# Designing a nanobody against a Hirschia STAS protein

How can a binder grip a surface that mixes backbone polar groups, oily side chains and charges? Each asks for a different partner, and covering a polar group without pairing it costs energy. The target here is the sulfate transporter/antisigma-factor antagonist STAS from Hirschia, possibly a single domain of it, and the site spans strand, loop and helix.

Target sequence: MVEELATPQLEKIIQLESRLTGRAVDSLHLFLLEKSGTDDPILIDASEVTLIDTTAIQVLLSAEKECISREKQFQNNNMSSDFIGAMTTLGLANVVDRWRDGNV

Starting nanobody: QVQLQESGGGLVQAGGSLRLSCAASGNTYISPYYGWYRQAPGKEREFVAAIVYLTDTEYADSVKGRFTISRDNAKNTVYLQMNSLKPEDTAVYYCASGDGRYWGQGTQVTVSS

Backbone model:
């Protein structure tokens, strides 16, 4: 297994904070826009999320869409039950299934 | 485990400026939270500034308008720009990550009158 190894910093996982509302969402949005401007994959860990609003969910969906358009990896396969619950309540169970099943 | 290394401390005249750096290494995770704390001799460690992701910042009242926290995601480094320094800013400054679970060793800032 000697394929193209990304540098260690290209493989880092972005941990979401527990409460993604308000200013935290705006800040996460700008953070992910910076990452979108690079060749780095966007790898998300949502395991500690206890509260997330619809704006934050749209930020993550936009990051996935951008990664797909640029043929970059997007991953969010470690979601807390609160995160999954919020997505399901919004009718996004299909997105949860897609993210749980692997990389894009 | 996260390793945090502060740098940029030193001796400066009142009214001067310093820029502290905190380099994070040793993990596969990018923490949402980084903070600066300080401890003067004989006092408890106190909060100075925090940043969540890129632009969500908070400051202690005593440093608002004088200190600026920022973050360079490419270098995984957090900065504290300290302007208009006062003798009461003299302390060891600590970088913290992971909601206070990881700490650096500290860097001394001394502000002379």
């Amino acid at each position: 297994m000697v394929e193209e190894l990304a540098t260690p910093q290209l493989e880092k996982i972005i941990q979401l904070e527990s409460r993604l509302t308000g200013r935290a969402v705006d800040s996460l949005h700008l953070f992910l826009l910076e990452k979108s401007g690079t060749d780095d994959p966007i790898l998300i860990d949502a395991s500690e999320v206890t509260l997330i609003d619809t704006t934050a969910i749209q930020v993550l969906l936009s990051a996935e869409k951008e990664c797909i358009s640029r043929e970059k990896q997007f991953q969010n396969n470690n979601m807390s039950s609160d995160f999954i619950g919020a997505m399901t309540t919004l009718g996004l169970a299909n997105v949860v299934d897609r993210w749980r099943d692997g990389n894009v | 485990q996260v390793q945090l290394q502060e740098s940029g401390g030193g001796l400066v005249q009142a009214g001067g400026s310093l820029r502290l750096s905190c380099a994070a290494s040793g993990n596969t995770y990018i923490s949402p939270y980084y903070g600066w704390y300080r401890q003067a001799p004989g006092k408890e460690r106190e909060f100075v500034a925090a940043i969540v992701y890129l632009t969500d910042t908070e400051y202690a009242d005593s440093v608002k308008g004088r200190f600026t926290i920022s973050r360079d995601n490419a270098k995984n480094t957090v900065y504290l720009q300290m302007n208009s320094l006062k003798p009461e800013d003299t302390a060891v400054y600590y970088c913290a990550s992971g909601d206070g679970r990881y700490w650096g060793q500290g860097t001394q800032v001394t502000v002379s009158s």

All structures and binding effects here come from calculation rather than experiment. Numbering is sequential along each chain, not by an antibody scheme.

Initially, the nanobody's CDR1 loop lies along the target's Ile13–Gln15 strand, and CDR2 meets the helix bearing target Ser27 and Phe31. Mutated residues always belong to the nanobody. Each design is built from and compared with the working design, the best so far.

## Design 1

Thr28 in CDR1 pairs backbones with target Ile13. In CDR2, Val52 and Thr55 hydrogen-bond to target Ser27, and Thr55 also touches target Leu30. What does Thr28Asn + Val52Asp + Thr55Val do?

Prediction: It is strongly disfavored by the calculation, with no reliable pose. Removing the threonine hydroxyl beside target Ser27, or adding charge there, may be costly. The start remains the working design.

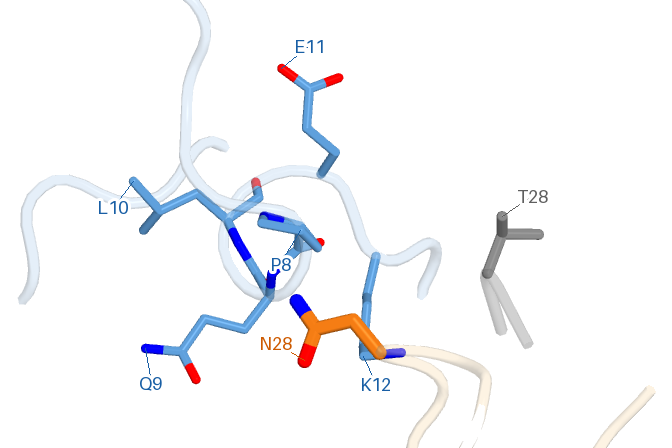
Thr28Asn overlaid on the starting pose near target Leu10, Glu11 and Lys12, with the old side chain gray, the new one orange and target residues blue. Throughout, dashed lines are the polar contacts of just the one model drawn; the description keeps to bonds found in a majority of the models.

## Design 2

Tyr53 in CDR2 lies against target Leu28 and Phe31 and hydrogen-bonds to the backbone of target Gln15 and Glu17. Thr28 pairs with the strand, and Asp99 in CDR3 has no steady partner. How does Thr28Asn + Tyr53Phe + Asp99Glu fare?

Prediction: Computed binding goes up, and this becomes the working design. Asn28 keeps the pairing, touches target Leu10 and hydrogen-bonds to target Glu11's backbone. Phe53 gives up the hydroxyl's bonds but reaches target Ile14 and Leu16, suggesting that this pocket suits a nonpolar ring. Glu99 only grazes the target. The three mutations share the credit.

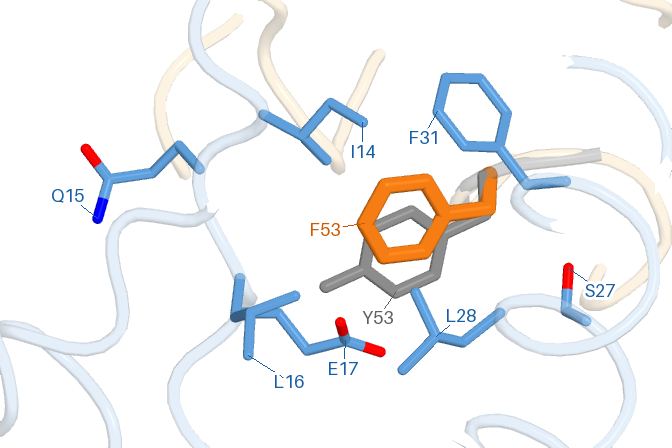
Tyr53Phe among target Ile14, Leu16, Leu28 and Phe31.

## Design 3

Pro32 in CDR1 rests on target Gln15 and Glu17, Val52 now also touches that glutamate, and Arg101 in CDR3 brushes target Glu48. What follows from Pro32Asn + Val52Leu + Arg101Asn?

Prediction: Computed binding falls sharply, leaving no trustworthy pose. Proline's ring may help hold CDR1 in shape. The working design stays.

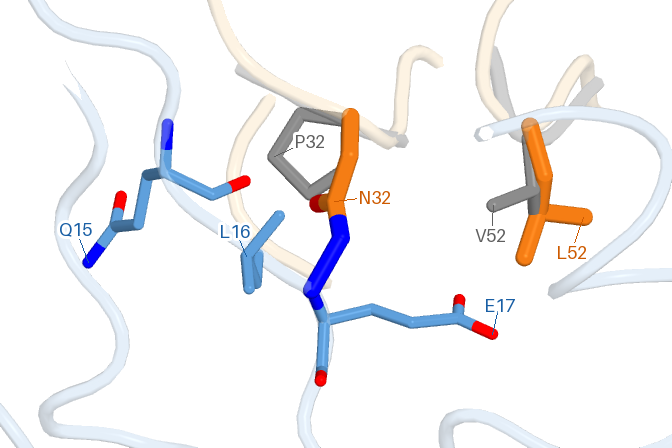
Pro32Asn + Val52Leu beside target Gln15, Leu16 and Glu17.

## Design 4

Ile30 in CDR1 pairs with the strand and contacts target Lys12, Ile14 and Phe31. In CDR2, Asp56 forms a salt bridge with target Arg23, while Glu58 has no lasting contact. What about Ile30Asp + Asp56Ser + Glu58Arg?

Prediction: The calculation strongly disfavors it and settles on no pose. A carboxylate among oily groups and a lost salt bridge are both plausible causes.

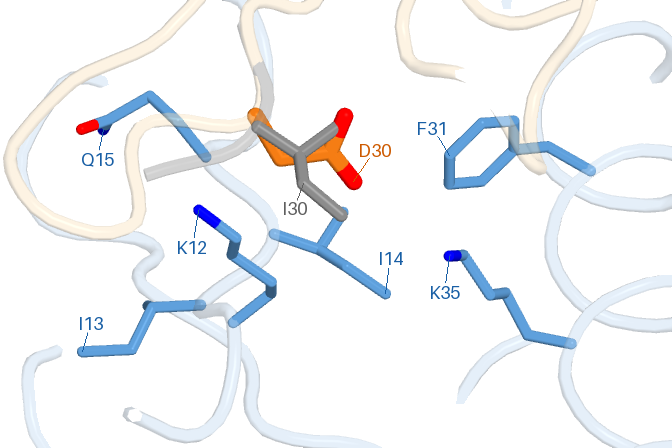
Ile30Asp overlaid on the working pose near target Lys12, Ile14 and Phe31.

## Design 5

Asn28 bonds to target Glu11's backbone, Leu54 in CDR2 covers target Leu30, Phe31 and Glu34, and Glu99 grazes target Glu17. How does Asn28Asp + Leu54Gly + Glu99Arg compare?

Prediction: Predicted binding is greatly reduced. Arg99 gains a salt bridge with target Glu17, but Asp28 keeps only its strand pairing and Gly54 loses contact. An exposed ion pair probably cannot repay those losses.

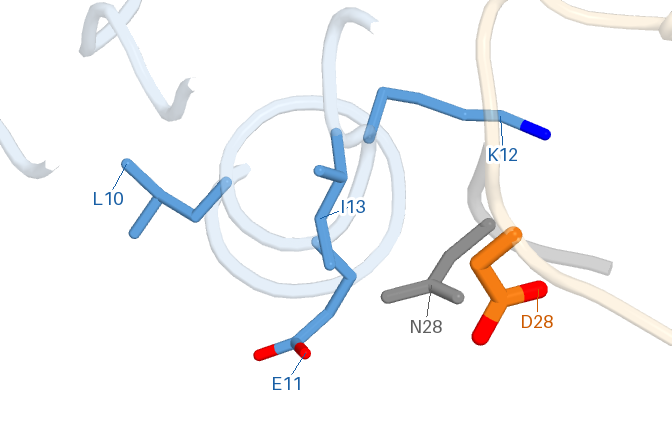
Asn28Asp beside target Leu10, Glu11, Lys12 and Ile13.

## Design 6

In CDR1, Asn27 hydrogen-bonds to target Lys12, while Tyr29 lies over target Ile13 and Gln15 and bonds to target Asp45. Asp56 pairs with target Arg23. What comes of Asn27Asp + Tyr29Leu + Asp56Glu?

Prediction: Computed binding drops steeply, with no dependable pose. Glutamate preserves the charge at 56, so its extra length may matter, though the CDR1 mutations cloud the comparison.

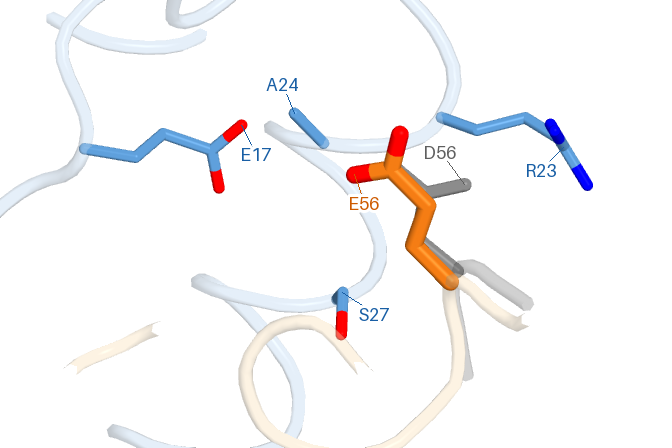
Asp56Glu near target Arg23, Ala24 and Ser27.

## Design 7

Phe53 fills its pocket, Leu54 covers the target helix, and Glu99 skims target Glu17 and Ser18. What is the effect of Phe53Tyr + Leu54Ala + Glu99Asp?

Prediction: It is heavily disfavored. Tyr53 bonds to target Gln15's backbone but loses target Ile14, Leu16 and Glu17. Ala54 hardly reaches target Phe31, and framework Asn73 loses its bond to target Glu34. Thinner nonpolar packing is the likely cost.

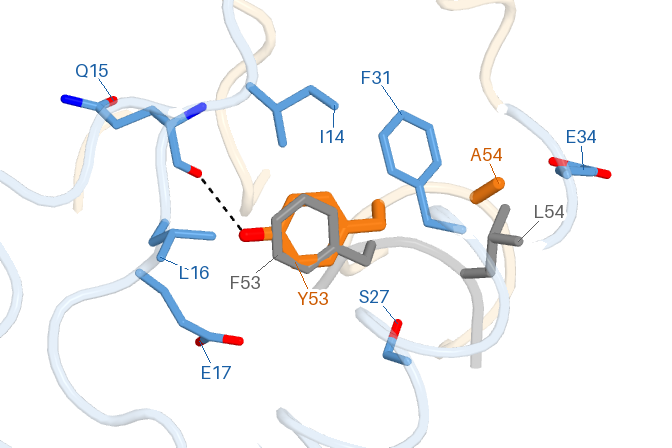
Phe53Tyr + Leu54Ala near target Gln15, Phe31 and Glu34.

## Design 8

Val52 touches target Glu17 and Ser27, Phe53 sits against target Leu28 and Phe31, and Glu58 is free. How does Val52Ile + Phe53Glu + Glu58Tyr fare?

Prediction: Predicted binding is much reduced, and the pose is uncertain. Burying a charge in the ring's oily pocket is the leading suspect.

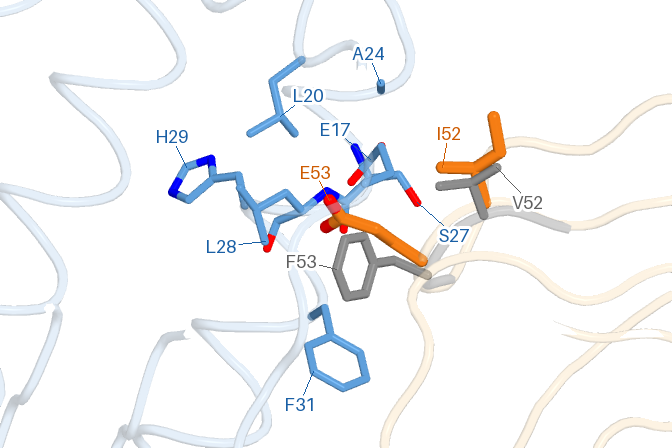
Phe53Glu + Val52Ile overlaid on the working pose near target Glu17, Leu28 and Phe31.

## Design 9

Ile30 and Leu54 both touch target Phe31, Leu54's backbone bonds to target Ser27, and Arg101 brushes target Glu48. What does Ile30Ala + Leu54Pro + Arg101Gly do?

Prediction: Computed binding goes far down, without a credible pose. Alanine offers less nonpolar surface, and proline lacks a backbone NH and may distort CDR2.

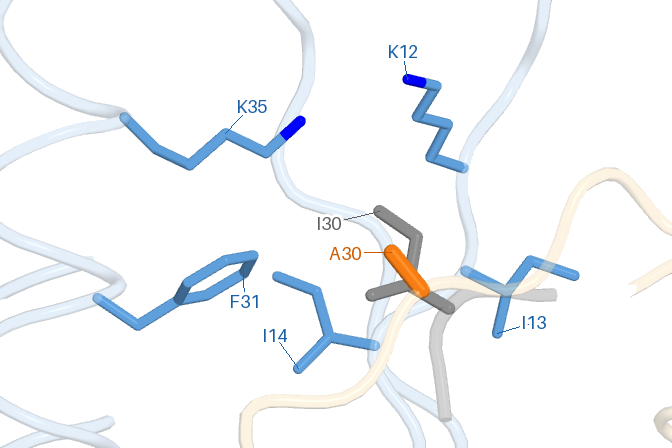
Ile30Ala near target Lys12, Ile14 and Phe31.

## Design 10

Asn28 reaches target Leu10 and Glu11, Phe53 reaches target Ile14 and Leu16, and Leu54 spans target Leu30 to Glu34. What about Asn28Gln + Phe53Tyr + Leu54Val?

Prediction: The calculation disfavors it by a wide margin. Gln28 contacts only target Ile13, and Tyr53 again trades packing for a hydrogen bond. Val54 retains target Ser27 and Phe31 but misses Leu30 and Glu34, so it seems too short.

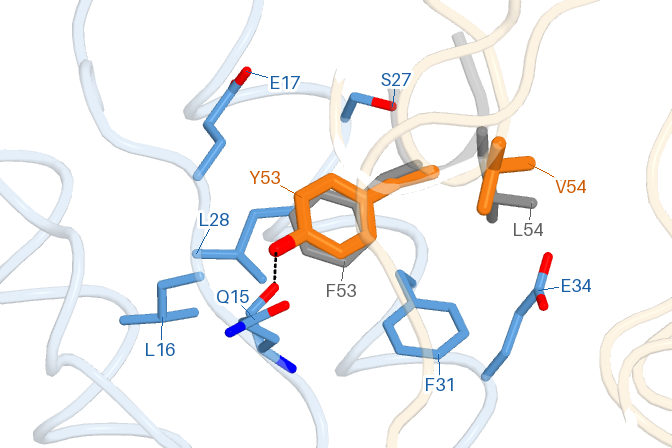
Phe53Tyr + Leu54Val near target Gln15, Leu28 and Phe31.

## Design 11

Tyr29 and Pro32 both rest on target Gln15, while Thr57 in CDR2 just reaches target Arg23. What follows from Tyr29Lys + Pro32Leu + Thr57Tyr?

Prediction: Predicted binding is sharply reduced, and no convincing pose emerges. Lysine could in principle pair with target Asp45, but that may not offset losing both rings from CDR1.

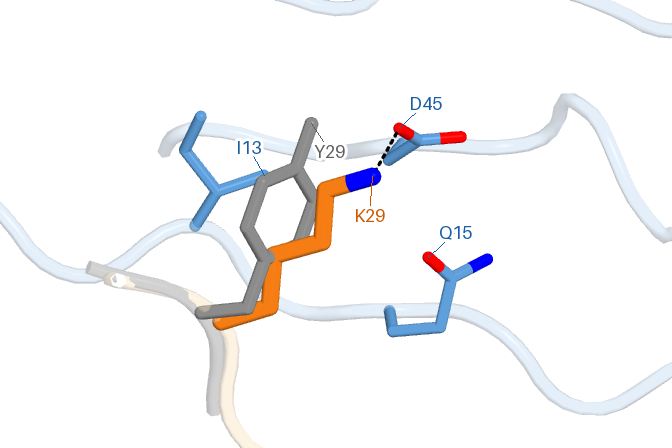
Tyr29Lys beside target Ile13, Gln15 and Asp45.

## Design 12

Tyr29 bonds to target Asp45, Asp56 pairs with target Arg23, and Thr57 lies near that arginine. How does Tyr29Leu + Asp56Gly + Thr57Arg compare?

Prediction: It is strongly disfavored, with an unresolved pose. Removing an acid and adding a base beside target Arg23 probably replaces attraction with repulsion.

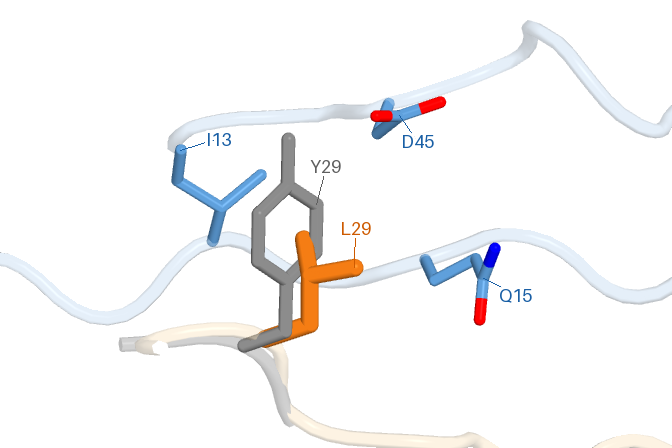
Tyr29Leu beside target Ile13, Gln15 and Asp45.

## Design 13

Asn27 bonds to target Lys12, Tyr29 to target Asp45, and Val52 to target Ser27. What comes of Asn27Asp + Tyr29Leu + Val52Tyr?

Prediction: Computed binding goes down, though less severely than in the other losses so far. Asp27 loses contact, and Leu29 keeps the packing without the hydrogen bond. Tyr52 touches target Glu17, while Phe53 loses that residue and target Leu16, perhaps through crowding. Since a pose survives, these CDR1 mutations alone seem not to explain design 6, which casts more suspicion on Asp56Glu.

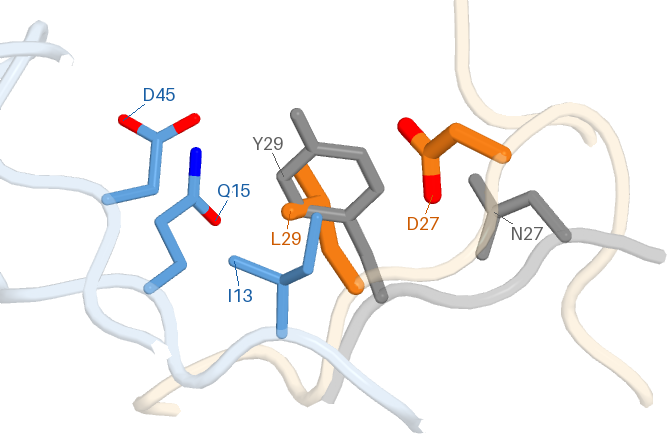
Tyr29Leu + Asn27Asp, with target Ile13, Gln15 and Asp45.

## Design 14

Tyr29 covers the target strand, Val52 touches target Glu17, and Phe53 lies between strand and helix. What is the effect of Tyr29Phe + Val52Ala + Phe53Ser?

Prediction: Computed binding plunges, and no pose is reliable. Serine probably leaves the ring's pocket largely empty.

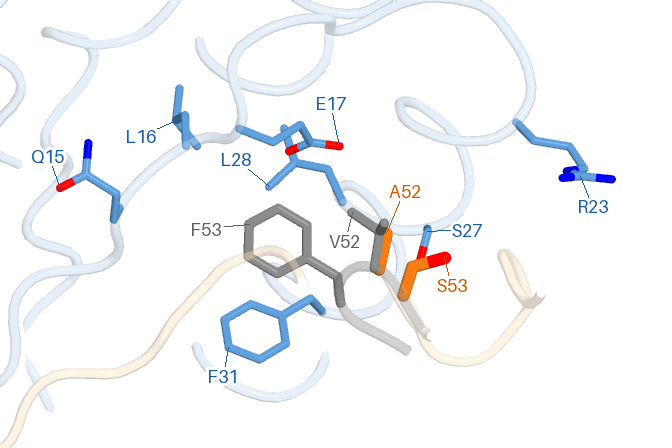
Phe53Ser + Val52Ala overlaid on the working pose near target Leu16, Leu28 and Phe31.

## Design 15

Asn27, Ile30 and Pro32 line the target from Lys12 to Glu17. How does Asn27Leu + Ile30Gly + Pro32Ala fare?

Prediction: The calculation heavily disfavors it and cannot place it with confidence. Glycine and alanine remove packing and likely loosen the backbone that pairs with the strand.

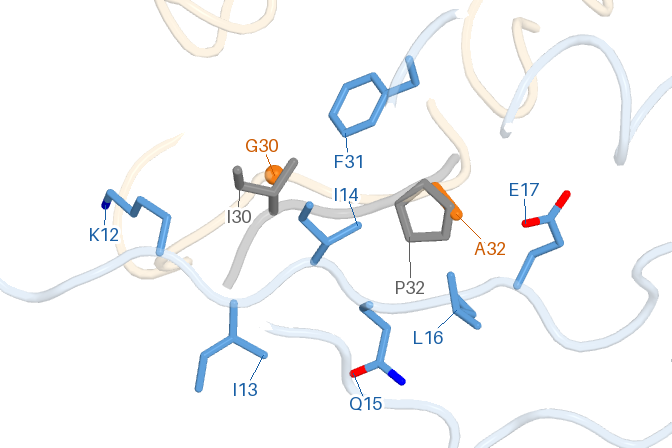
Ile30Gly + Pro32Ala overlaid on the working pose near target Ile14, Gln15 and Phe31.

## Design 16

Tyr29 lies on target Ile13, Ile30 on target Ile14 and Phe31, and Thr57 near target Arg23. What does Tyr29Trp + Ile30Leu + Thr57Asn do?

Prediction: Predicted binding is greatly reduced, with no settled pose. Shape may matter as well as oiliness: isoleucine's branching suits a strand better than leucine's, and tryptophan may be too bulky.

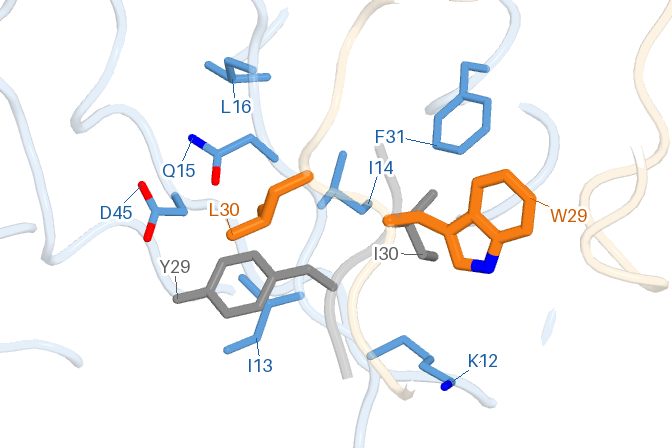
Ile30Leu + Tyr29Trp overlaid on the working pose near target Ile13, Ile14 and Asp45.

## Design 17

Pro32 and Val52 touch target Glu17, and Leu54 covers target Leu30, Phe31 and Glu34. What about Pro32Leu + Val52Ile + Leu54Arg?

Prediction: Computed binding falls a long way, and the pose shifts. Leu32 moves onto target Ile14, Leu28 and Phe31, while Phe53 loses target Ile14, Leu16 and Glu17, as though displaced. Ile52 scarcely meets target Ser27. Arg54 forms a salt bridge with target Glu34, apparently a poor exchange for leucine's packing.

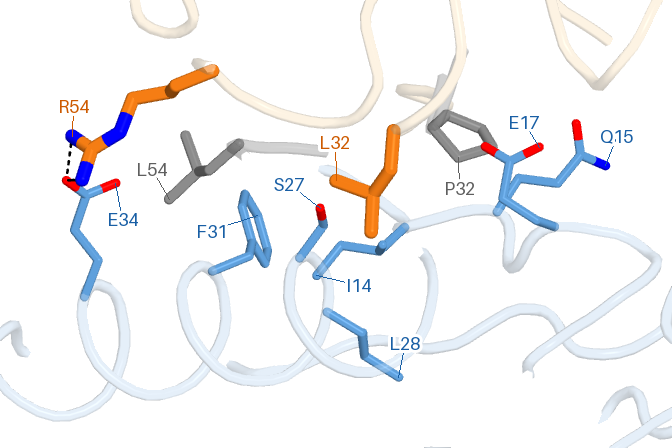
Pro32Leu + Leu54Arg near target Ile14, Phe31 and Glu34.

## Design 18

Asn27 and Asn28 hydrogen-bond to target Lys12 and Glu11, and Asp56 pairs with target Arg23. What follows from Asn27Tyr + Asn28Asp + Asp56Leu?

Prediction: It is strongly disfavored and lacks a dependable pose. Leucine cannot form the salt bridge, and Asp28 may be repelled by target Glu11.

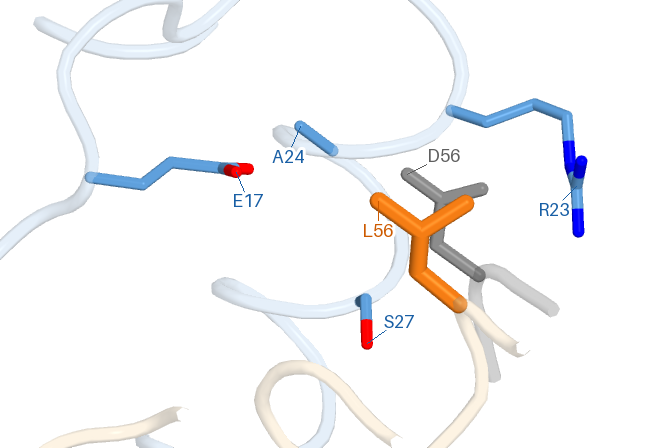
Asp56Leu near target Arg23, Ala24 and Ser27.

## Design 19

Ser31 in CDR1, and Gly98 and Gly100 in CDR3, have no steady target partners. How does Ser31Pro + Gly98Asn + Gly100Asp compare?

Prediction: Predicted binding is improved, making this the working design. Asn98 hydrogen-bonds to target Gln15, Pro31 grazes that residue, and Asp100 stays free. Phe53 exchanges target Ile14 for Leu20, framework Arg71 reaches target Phe31, and Tyr29 loses its bond to target Asp45. The new bond and stiffer loops may both help, but no mutation is isolated.

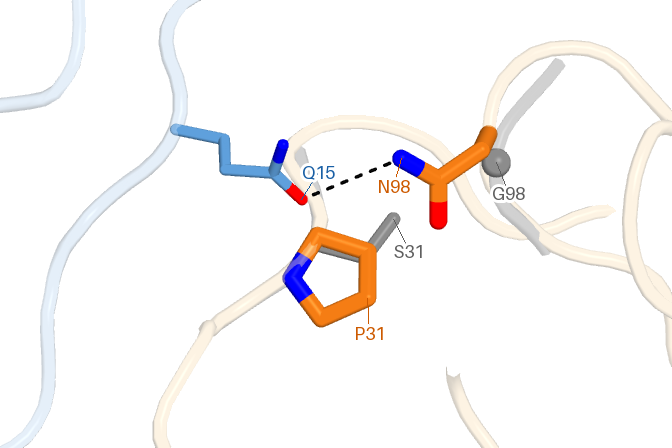
Gly98Asn + Ser31Pro beside target Gln15.

## What the predictions favor

Design 19 is the best overall, carrying Thr28Asn + Ser31Pro + Tyr53Phe + Gly98Asn + Asp99Glu + Gly100Asp. Its predicted binding is far better than the start's, and its modelled interface is moderately confident.

Final sequence: QVQLQESGGGLVQAGGSLRLSCAASGNNYIPPYYGWYRQAPGKEREFVAAIVFLTDTEYADSVKGRFTISRDNAKNTVYLQMNSLKPEDTAVYYCASNEDRYWGQGTQVTVSS

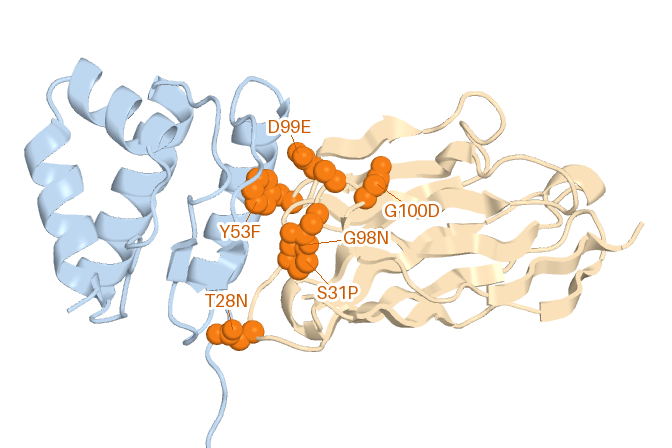
The final complex, with the target pale blue, the nanobody pale orange and side chains that differ from the start as orange spheres.

Because mutations always come in groups, each preference is an inference. Along the target strand, the predictions favor backbone pairing through nanobody positions 28 and 30, with a short neutral amide at 28 and isoleucine at 30. Tyr29 and Pro32 add packing, and an amide at 98 can reach target Gln15.

At the target helix, they favor a compact valine at 52, phenylalanine at 53 in the pocket of target Leu16, Leu28 and Phe31, and leucine at 54. Thr55 bonds to target Ser27, and the short acid Asp56 pairs with target Arg23, joined in the final model by Glu58.

The calculations argue against shrinking or charging positions 30, 53 and 54, replacing Pro32 or Asp56, and trading nonpolar packing for a surface salt bridge. They favor keeping this core and adding contacts from the loop positions around it.